Side-chain changes in a minibinder against a YtkA-like protein

A tyrosine projected from a helix of the target, a YtkA-like domain-containing protein from Paraglaciecola, and side chains from two helices of a 68-residue minibinder gathered around it. Nonpolar residues continued along the target helix, while a nearby loop and several acidic side chains gave the site a polar edge.

Target sequence: MMNLAFNSEDSMVIDDYYKEGRAINLKIHKLQQAELLNISTKAQVFADYVEVIFISGAPENGEALTLDFHHSTQEFKDFSVTLLRDASGTYRAPFTEGVSGKWQISLHPFDGNWKIQKVISLPQATPFDLNP

Starting binder sequence: SQLGLEAALDAGEEAARRYARENGIDPAKVERRLAKIRRYFQERYPPDAEFPQDDIELFFTRRVNRLQ

Folding the sequences together gives this model.
Amino acid sequence: MMNLAFNSEDSMVIDDYYKEGRAINLKIHKLQQAELLNISTKAQVFADYVEVIFISGAPENGEALTLDFHHSTQEFKDFSVTLLRDASGTYRAPFTEGVSGKWQISLHPFDGNWKIQKVISLPQATPFDLNP
Amino acid sequence: SQLGLEAALDAGEEAARRYARENGIDPAKVERRLAKIRRYFQERYPPDAEFPQDDIELFFTRRVNRLQ
């Protein structure tokens, strides 16, 4: 009998699909909570920094927020930034990563119960809506 | 938007197949992987489980990308 040199990724795929599929399903509660909190924002991604402004539902405590950038196909490009609120109420963070292409962008508090997200092609010249 | 299980799988498969055609990924490998993903989700979630469409499309597309 000859064993062909195939990748044996099929057995590892079971754990991967289950864990990530479950994570996607569990996210729904956070997305629903953002809708209930009436969260609405505008975001603008510049070459080396990003800004987010709340139209409604801004966090009362001014806690830092996480903005995730998930590349549509190339996982190694994924990165996150921590947005800090400035005196004007605008959330900002710098970054050094390249952002061209199609991305899922999500905004959430680090240890909170809500999330908003959007799929968008970058760069864009104008602000875009980031809402439930 | 959120999709029920079967609609989510259909959307993910559609996105992944489009990506695979655009990138010349072997269709036989793609279909075997998509079939395995569909089986695992159907075995583990009820039909009324909800999935955000953009998340499921990202999930499928990334797994098909790993075939190249």

All structures here were predicted, and all binding outcomes were computed from them rather than measured. The central tyrosine was target Y17. The binder's second helix lay beside it, the following loop covered target I24, N25 and I28, and the third helix reached across to target T73 and E75. Each mutant was made from, and compared with, the best design so far, called the working design.

The first mutation, F59→M, replaced a third-helix ring that rested on target Y17, E20 and I24. The prediction for binding was flat, and the starting design was retained. Methionine touched the same residues, which suggested that a flexible nonpolar chain could stand in for the aromatic ring.

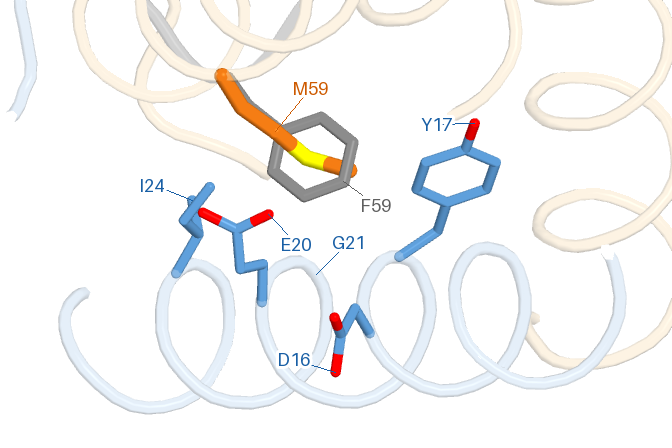
Binder F59→M near target Y17, E20 and I24, with the old side chain gray, the new one orange and target residues blue. Dashes in these pictures mark polar contacts in a single prediction; the text goes by what most predictions agree on, which may be fewer bonds.

R62→H altered a third-helix arginine that formed salt bridges with target E75 and D78, hydrogen-bonded to the backbone of target H71 and lay against target T73. The change hurt predicted binding badly and was dropped. No reliable bound arrangement emerged. Histidine, shorter and mostly uncharged, probably could not replace arginine among these acidic groups.

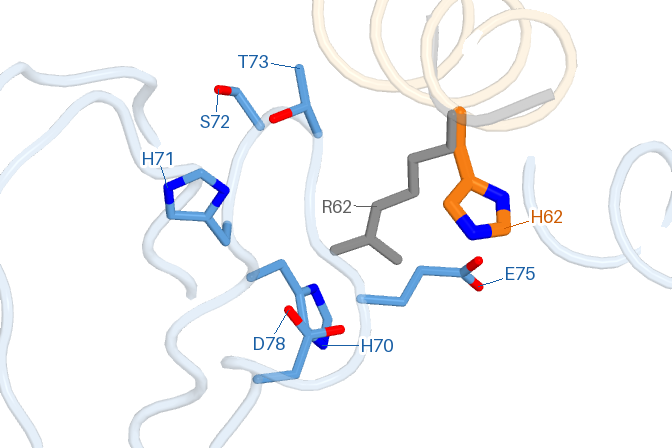
Binder R62→H, overlaid on the earlier pose, near target H71, T73, E75 and D78.

In R33→P + D54→N, the second-helix arginine had only grazed target Y17, while the third-helix aspartate had hydrogen-bonded to target Q104 and Q117 and touched target V119. The mutant looked like a step backward in the prediction and was set aside. Its placement on the target was uncertain. Proline may have disturbed the helix, or the lost charges may have mattered, but the mutations were not tested separately.

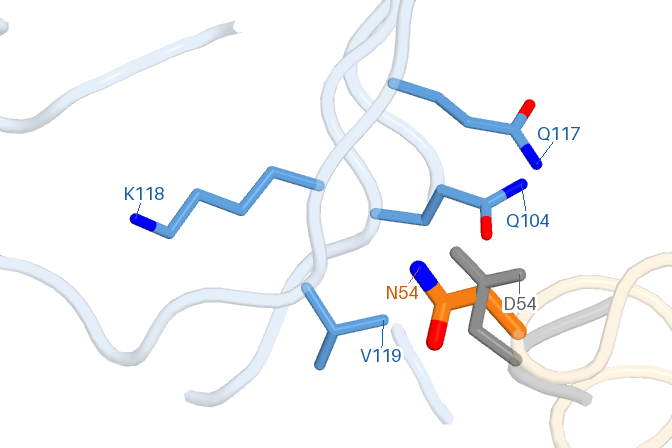
Binder D54→N near target Q104, Q117 and V119.

Y40→V shortened a second-helix side chain that sat against target I14 and Y17. Predicted binding was greatly improved, and this mutant became the working design. Valine kept those contacts and added target Y18, while binder K36 and F41 settled against target Y17 and binder Y45 bonded to the backbone of target Y18. A compact side chain apparently let the helices fit together better, outweighing the loss of the hydrogen bonds from binder D54 and the salt bridge from binder R63 to target E20.

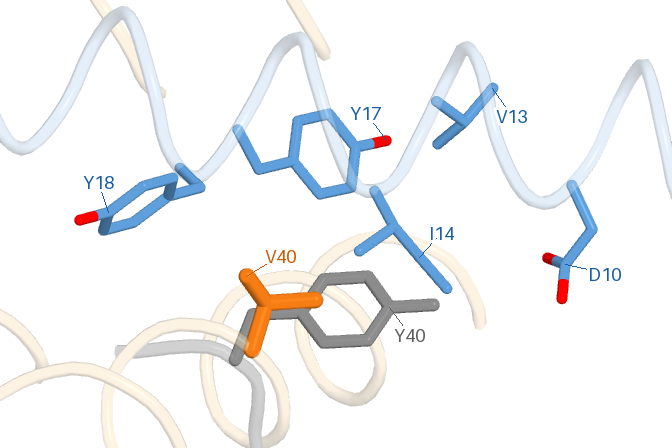
Binder Y40→V near target I14, Y17 and Y18.

R63→W exchanged a third-helix arginine that paired with target D16 and leaned on target Y17. It yielded a binder expected to grip far less firmly than the working design, so arginine stayed. The complex could not be modelled with confidence. A broad, rigid ring may have been hard to accommodate beside the target helix.

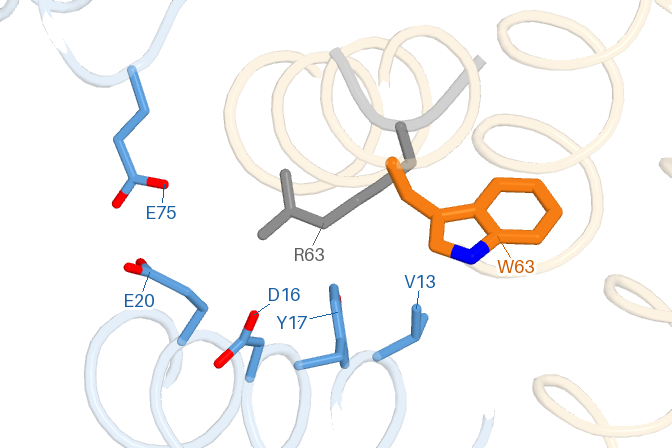
Binder R63→W near target D16, Y17 and E20.

V40→Y + F51→N restored tyrosine where valine touched target I14, Y17 and Y18, and replaced a loop phenylalanine lying over target G21, I24 and N25. Computed binding was sharply down, and neither mutation was kept. There was no dependable pose to inspect. Reversing the valine substitution could have explained much of the decline, leaving the cost of a polar residue at binder position 51 unknown.

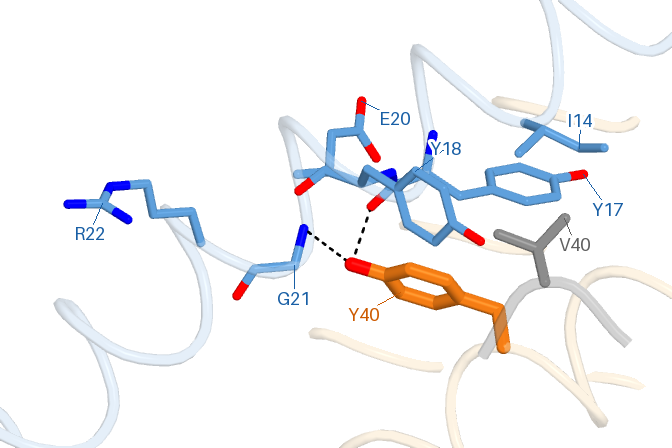
Binder V40→Y near target I14, Y17 and Y18.

I37→L + N65→F changed a second-helix isoleucine against target Y17 and a third-helix asparagine hydrogen-bonded to the backbone of target T73. The pair severely hurt modelled binding and was discarded. Leucine still touched target Y17, and phenylalanine lay on target T73 and Q74 without the hydrogen bond. Binder K36 and F41 lost contact with target Y17, as did binder V40 with target Y18. Altered helix packing, the missing bond or both could have been responsible.

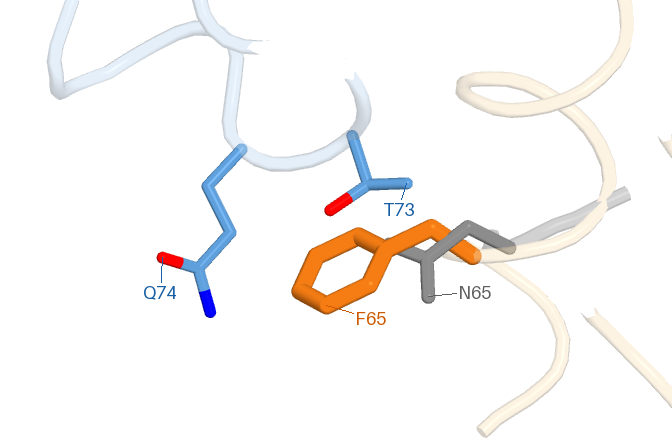
Binder N65→F near target T73 and Q74.

E50→S trimmed a loop glutamate that touched target I28 and hydrogen-bonded through its own backbone to target N25. This mutant looked like a wash in the prediction, and glutamate remained. Serine preserved both interactions, consistent with a position where the backbone mattered more than the charge.

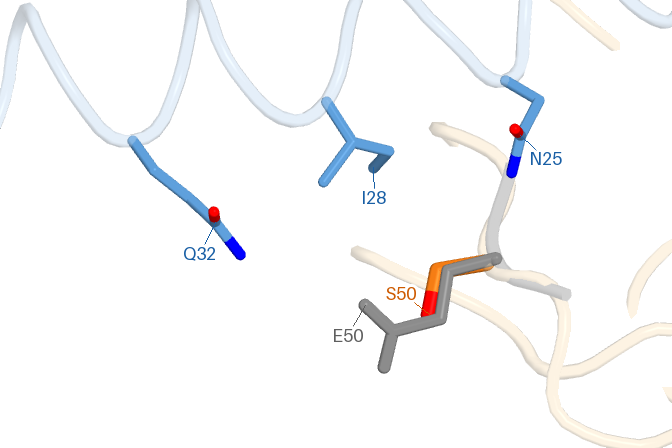
Binder E50→S near target N25 and I28.

K36→E + L58→M reversed the charge of a second-helix lysine, which paired with target D10 and touched target Y17, and replaced a third-helix leucine resting on target S72. Predicted binding was improved, and both mutations entered the working design. Glutamate gave up the salt bridge but stayed against target Y17. Methionine reached target H70 and Q104 as well as S72, and binder T61 met target T73. The longer reach of methionine was a plausible cause, although neither mutation could be credited alone.

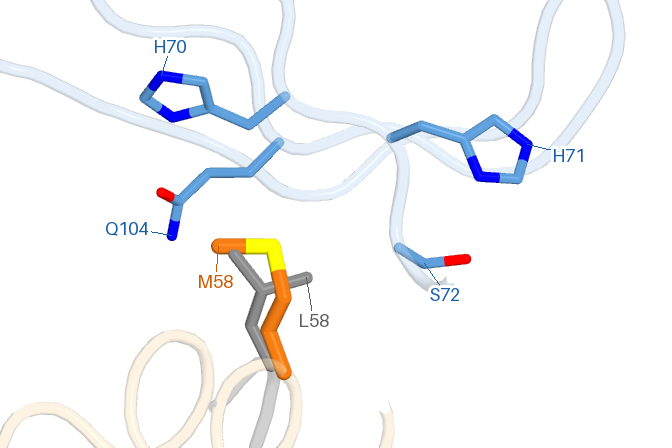
Binder L58→M near target H70, S72 and Q104.

Y45→F removed the hydroxyl from a loop tyrosine that covered target Y18, G21 and R22 and hydrogen-bonded to the backbone of target Y18 and R22. The resulting binder was predicted to hold the target more firmly and was carried forward. Phenylalanine covered the same surface, while binder V40 regained target Y18 and binder R63 regained its salt bridge to target E20. The ring seemed to be the useful part, and the hydroxyl's bonds may not have repaid the cost of taking it out of water.

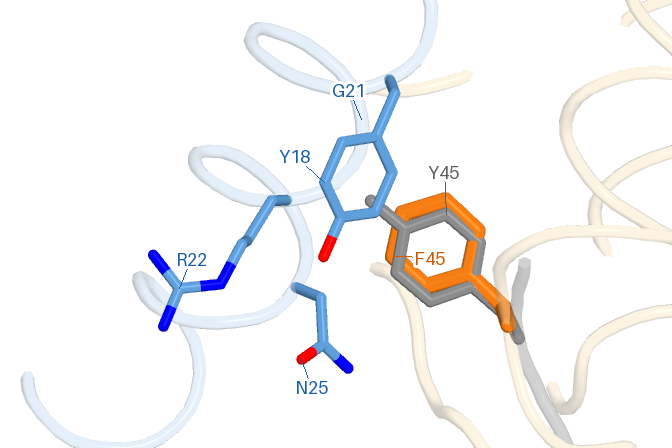
Binder Y45→F near target Y18, G21 and R22.

E50→I + R63→P changed the loop residue whose backbone bonded to target N25, together with the arginine contacting target Y17 and E20. Predicted binding fell steeply, and the working design stood. Isoleucine kept the backbone bond and touched target I28, but proline lost the salt bridge and scarcely reached target Y17. A hydrogen bond from binder E36 to that tyrosine also disappeared. Proline, which lacks the amide hydrogen a helix needs, was the likelier cause, though it was not tested alone.

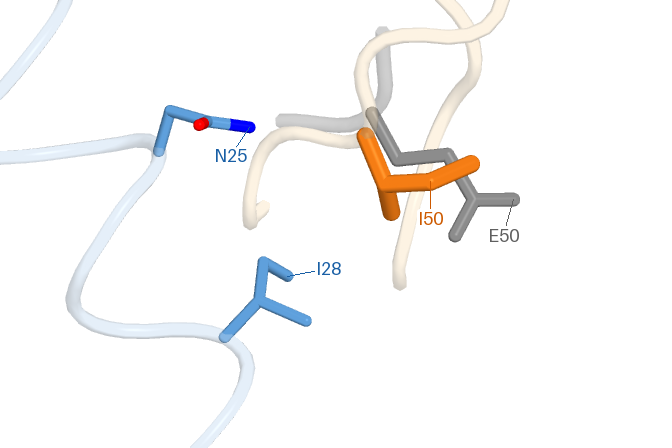
Binder E50→I near target N25 and I28.

R63→Q put a neutral amide in place of the same arginine, which lay on target Y17 and paired with target E20. The change was very damaging to computed binding and was not adopted. No convincing pose was obtained. Loss of the positive charge may have contributed, but without reliable contacts the cause remained open.

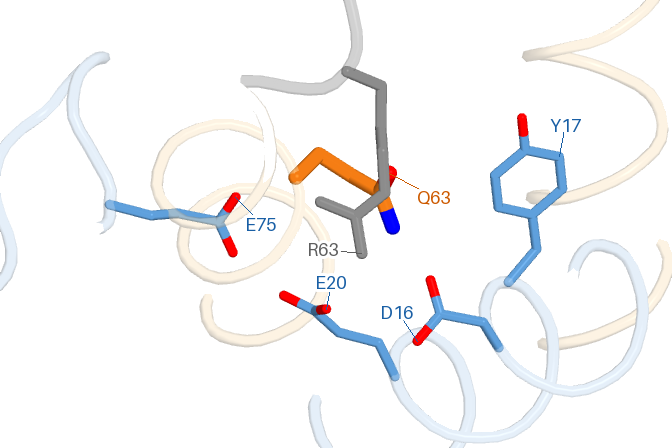
Binder R63→Q, overlaid on the earlier pose, near target D16, Y17 and E20.

I56→M replaced a third-helix isoleucine that only brushed target I24. In the prediction this mutant looked like an improvement, and it became the working design. Methionine made fuller contact with target I24, and binder Q2 gained a hydrogen bond to target Q32. The longer, unbranched chain probably closed a gap over this nonpolar surface.

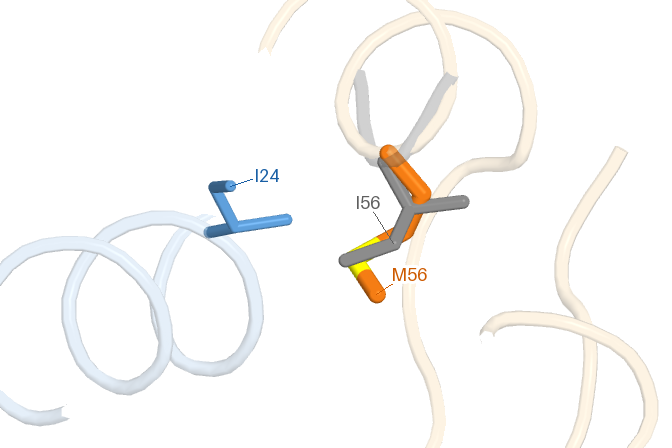
Binder I56→M near target I24.

Y19→V reduced a first-helix side chain that rested on target T73. Predicted binding was essentially preserved, and tyrosine was kept. Valine still reached target T73. Binder T61 gained a hydrogen bond to the backbone of target S72, while binder Q2 lost its bond to target Q32 and binder E50 left target I28. The contact with the target loop apparently did not require a ring.

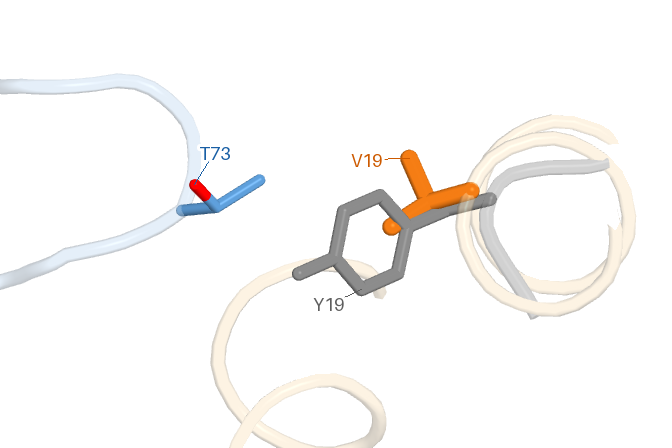
Binder Y19→V near target T73.

R62→Y substituted an aromatic ring for the arginine that engaged target H71, T73, E75 and D78. It gave a binder with a far weaker predicted grip and was abandoned. The binder could not be placed reliably. Tyrosine can donate a hydrogen bond but, like histidine, lacks arginine's long, positively charged arm, which this acidic patch seemed to require.

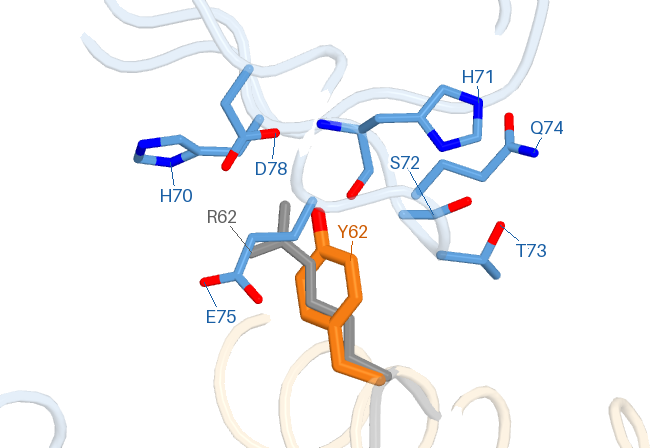
Binder R62→Y, overlaid on the earlier pose, near target H71, T73, E75 and D78.

E50→R + R63→A replaced the loop glutamate beside target N25 and I28 and the arginine that now bridged to target D16 and E20 while touching target Y17. Predicted binding came out about level, and the working design was unchanged. The new arginine kept the loop's contacts, alanine made no consistent contact, and binder R62 lost its salt bridge to target E75. The contacts did not explain this tolerance. Charge at binder position 63 was evidently not always essential, although compensation by E50→R could not be excluded.

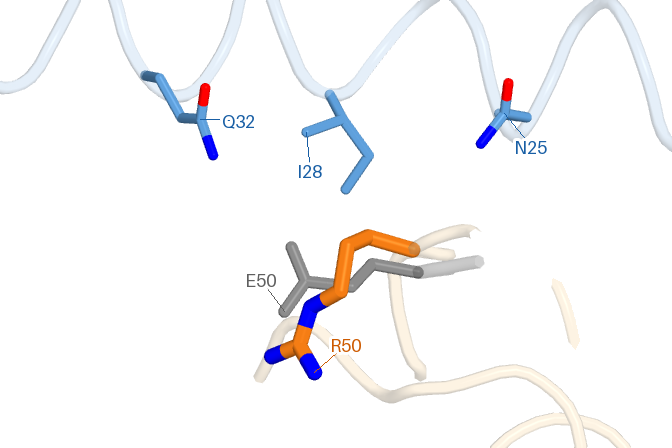
Binder E50→R near target N25, I28 and Q32.

The best design of the series carried K36→E + Y40→V + Y45→F + I56→M + L58→M. It ranked far above the start in predicted binding, and its interface was modelled with confidence.

Final binder sequence: SQLGLEAALDAGEEAARRYARENGIDPAKVERRLAEIRRVFQERFPPDAEFPQDDMEMFFTRRVNRLQ

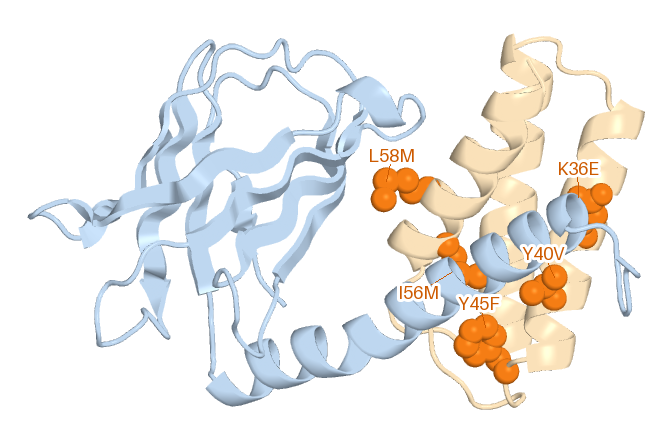
The final complex, with the target pale blue, the binder pale orange and side chains that differ from the start as orange spheres.

Along the target helix, the predictions favored closely fitted nonpolar side chains on the binder: a compact valine at 40 against target I14, Y17 and Y18, phenylalanine at 45 over target G21, and methionine at 56 reaching target I24. Binder position 59 accepted phenylalanine or methionine, and methionine at 58 was favored in company with glutamate at 36. At the polar edge, they favored arginine at binder position 62, facing target E75 and D78. Arginine was also the safest choice at binder position 63, although alanine was tolerated alongside E50→R. Binder positions 19 and 50 allowed some latitude.

The binder changes to avoid, according to the predictions, were tyrosine at 40, histidine or tyrosine at 62, and tryptophan or glutamine at 63. Both mutants that put proline in a helix were disfavored, as were I37→L + N65→F and V40→Y + F51→N, though those verdicts applied to each pair as a whole.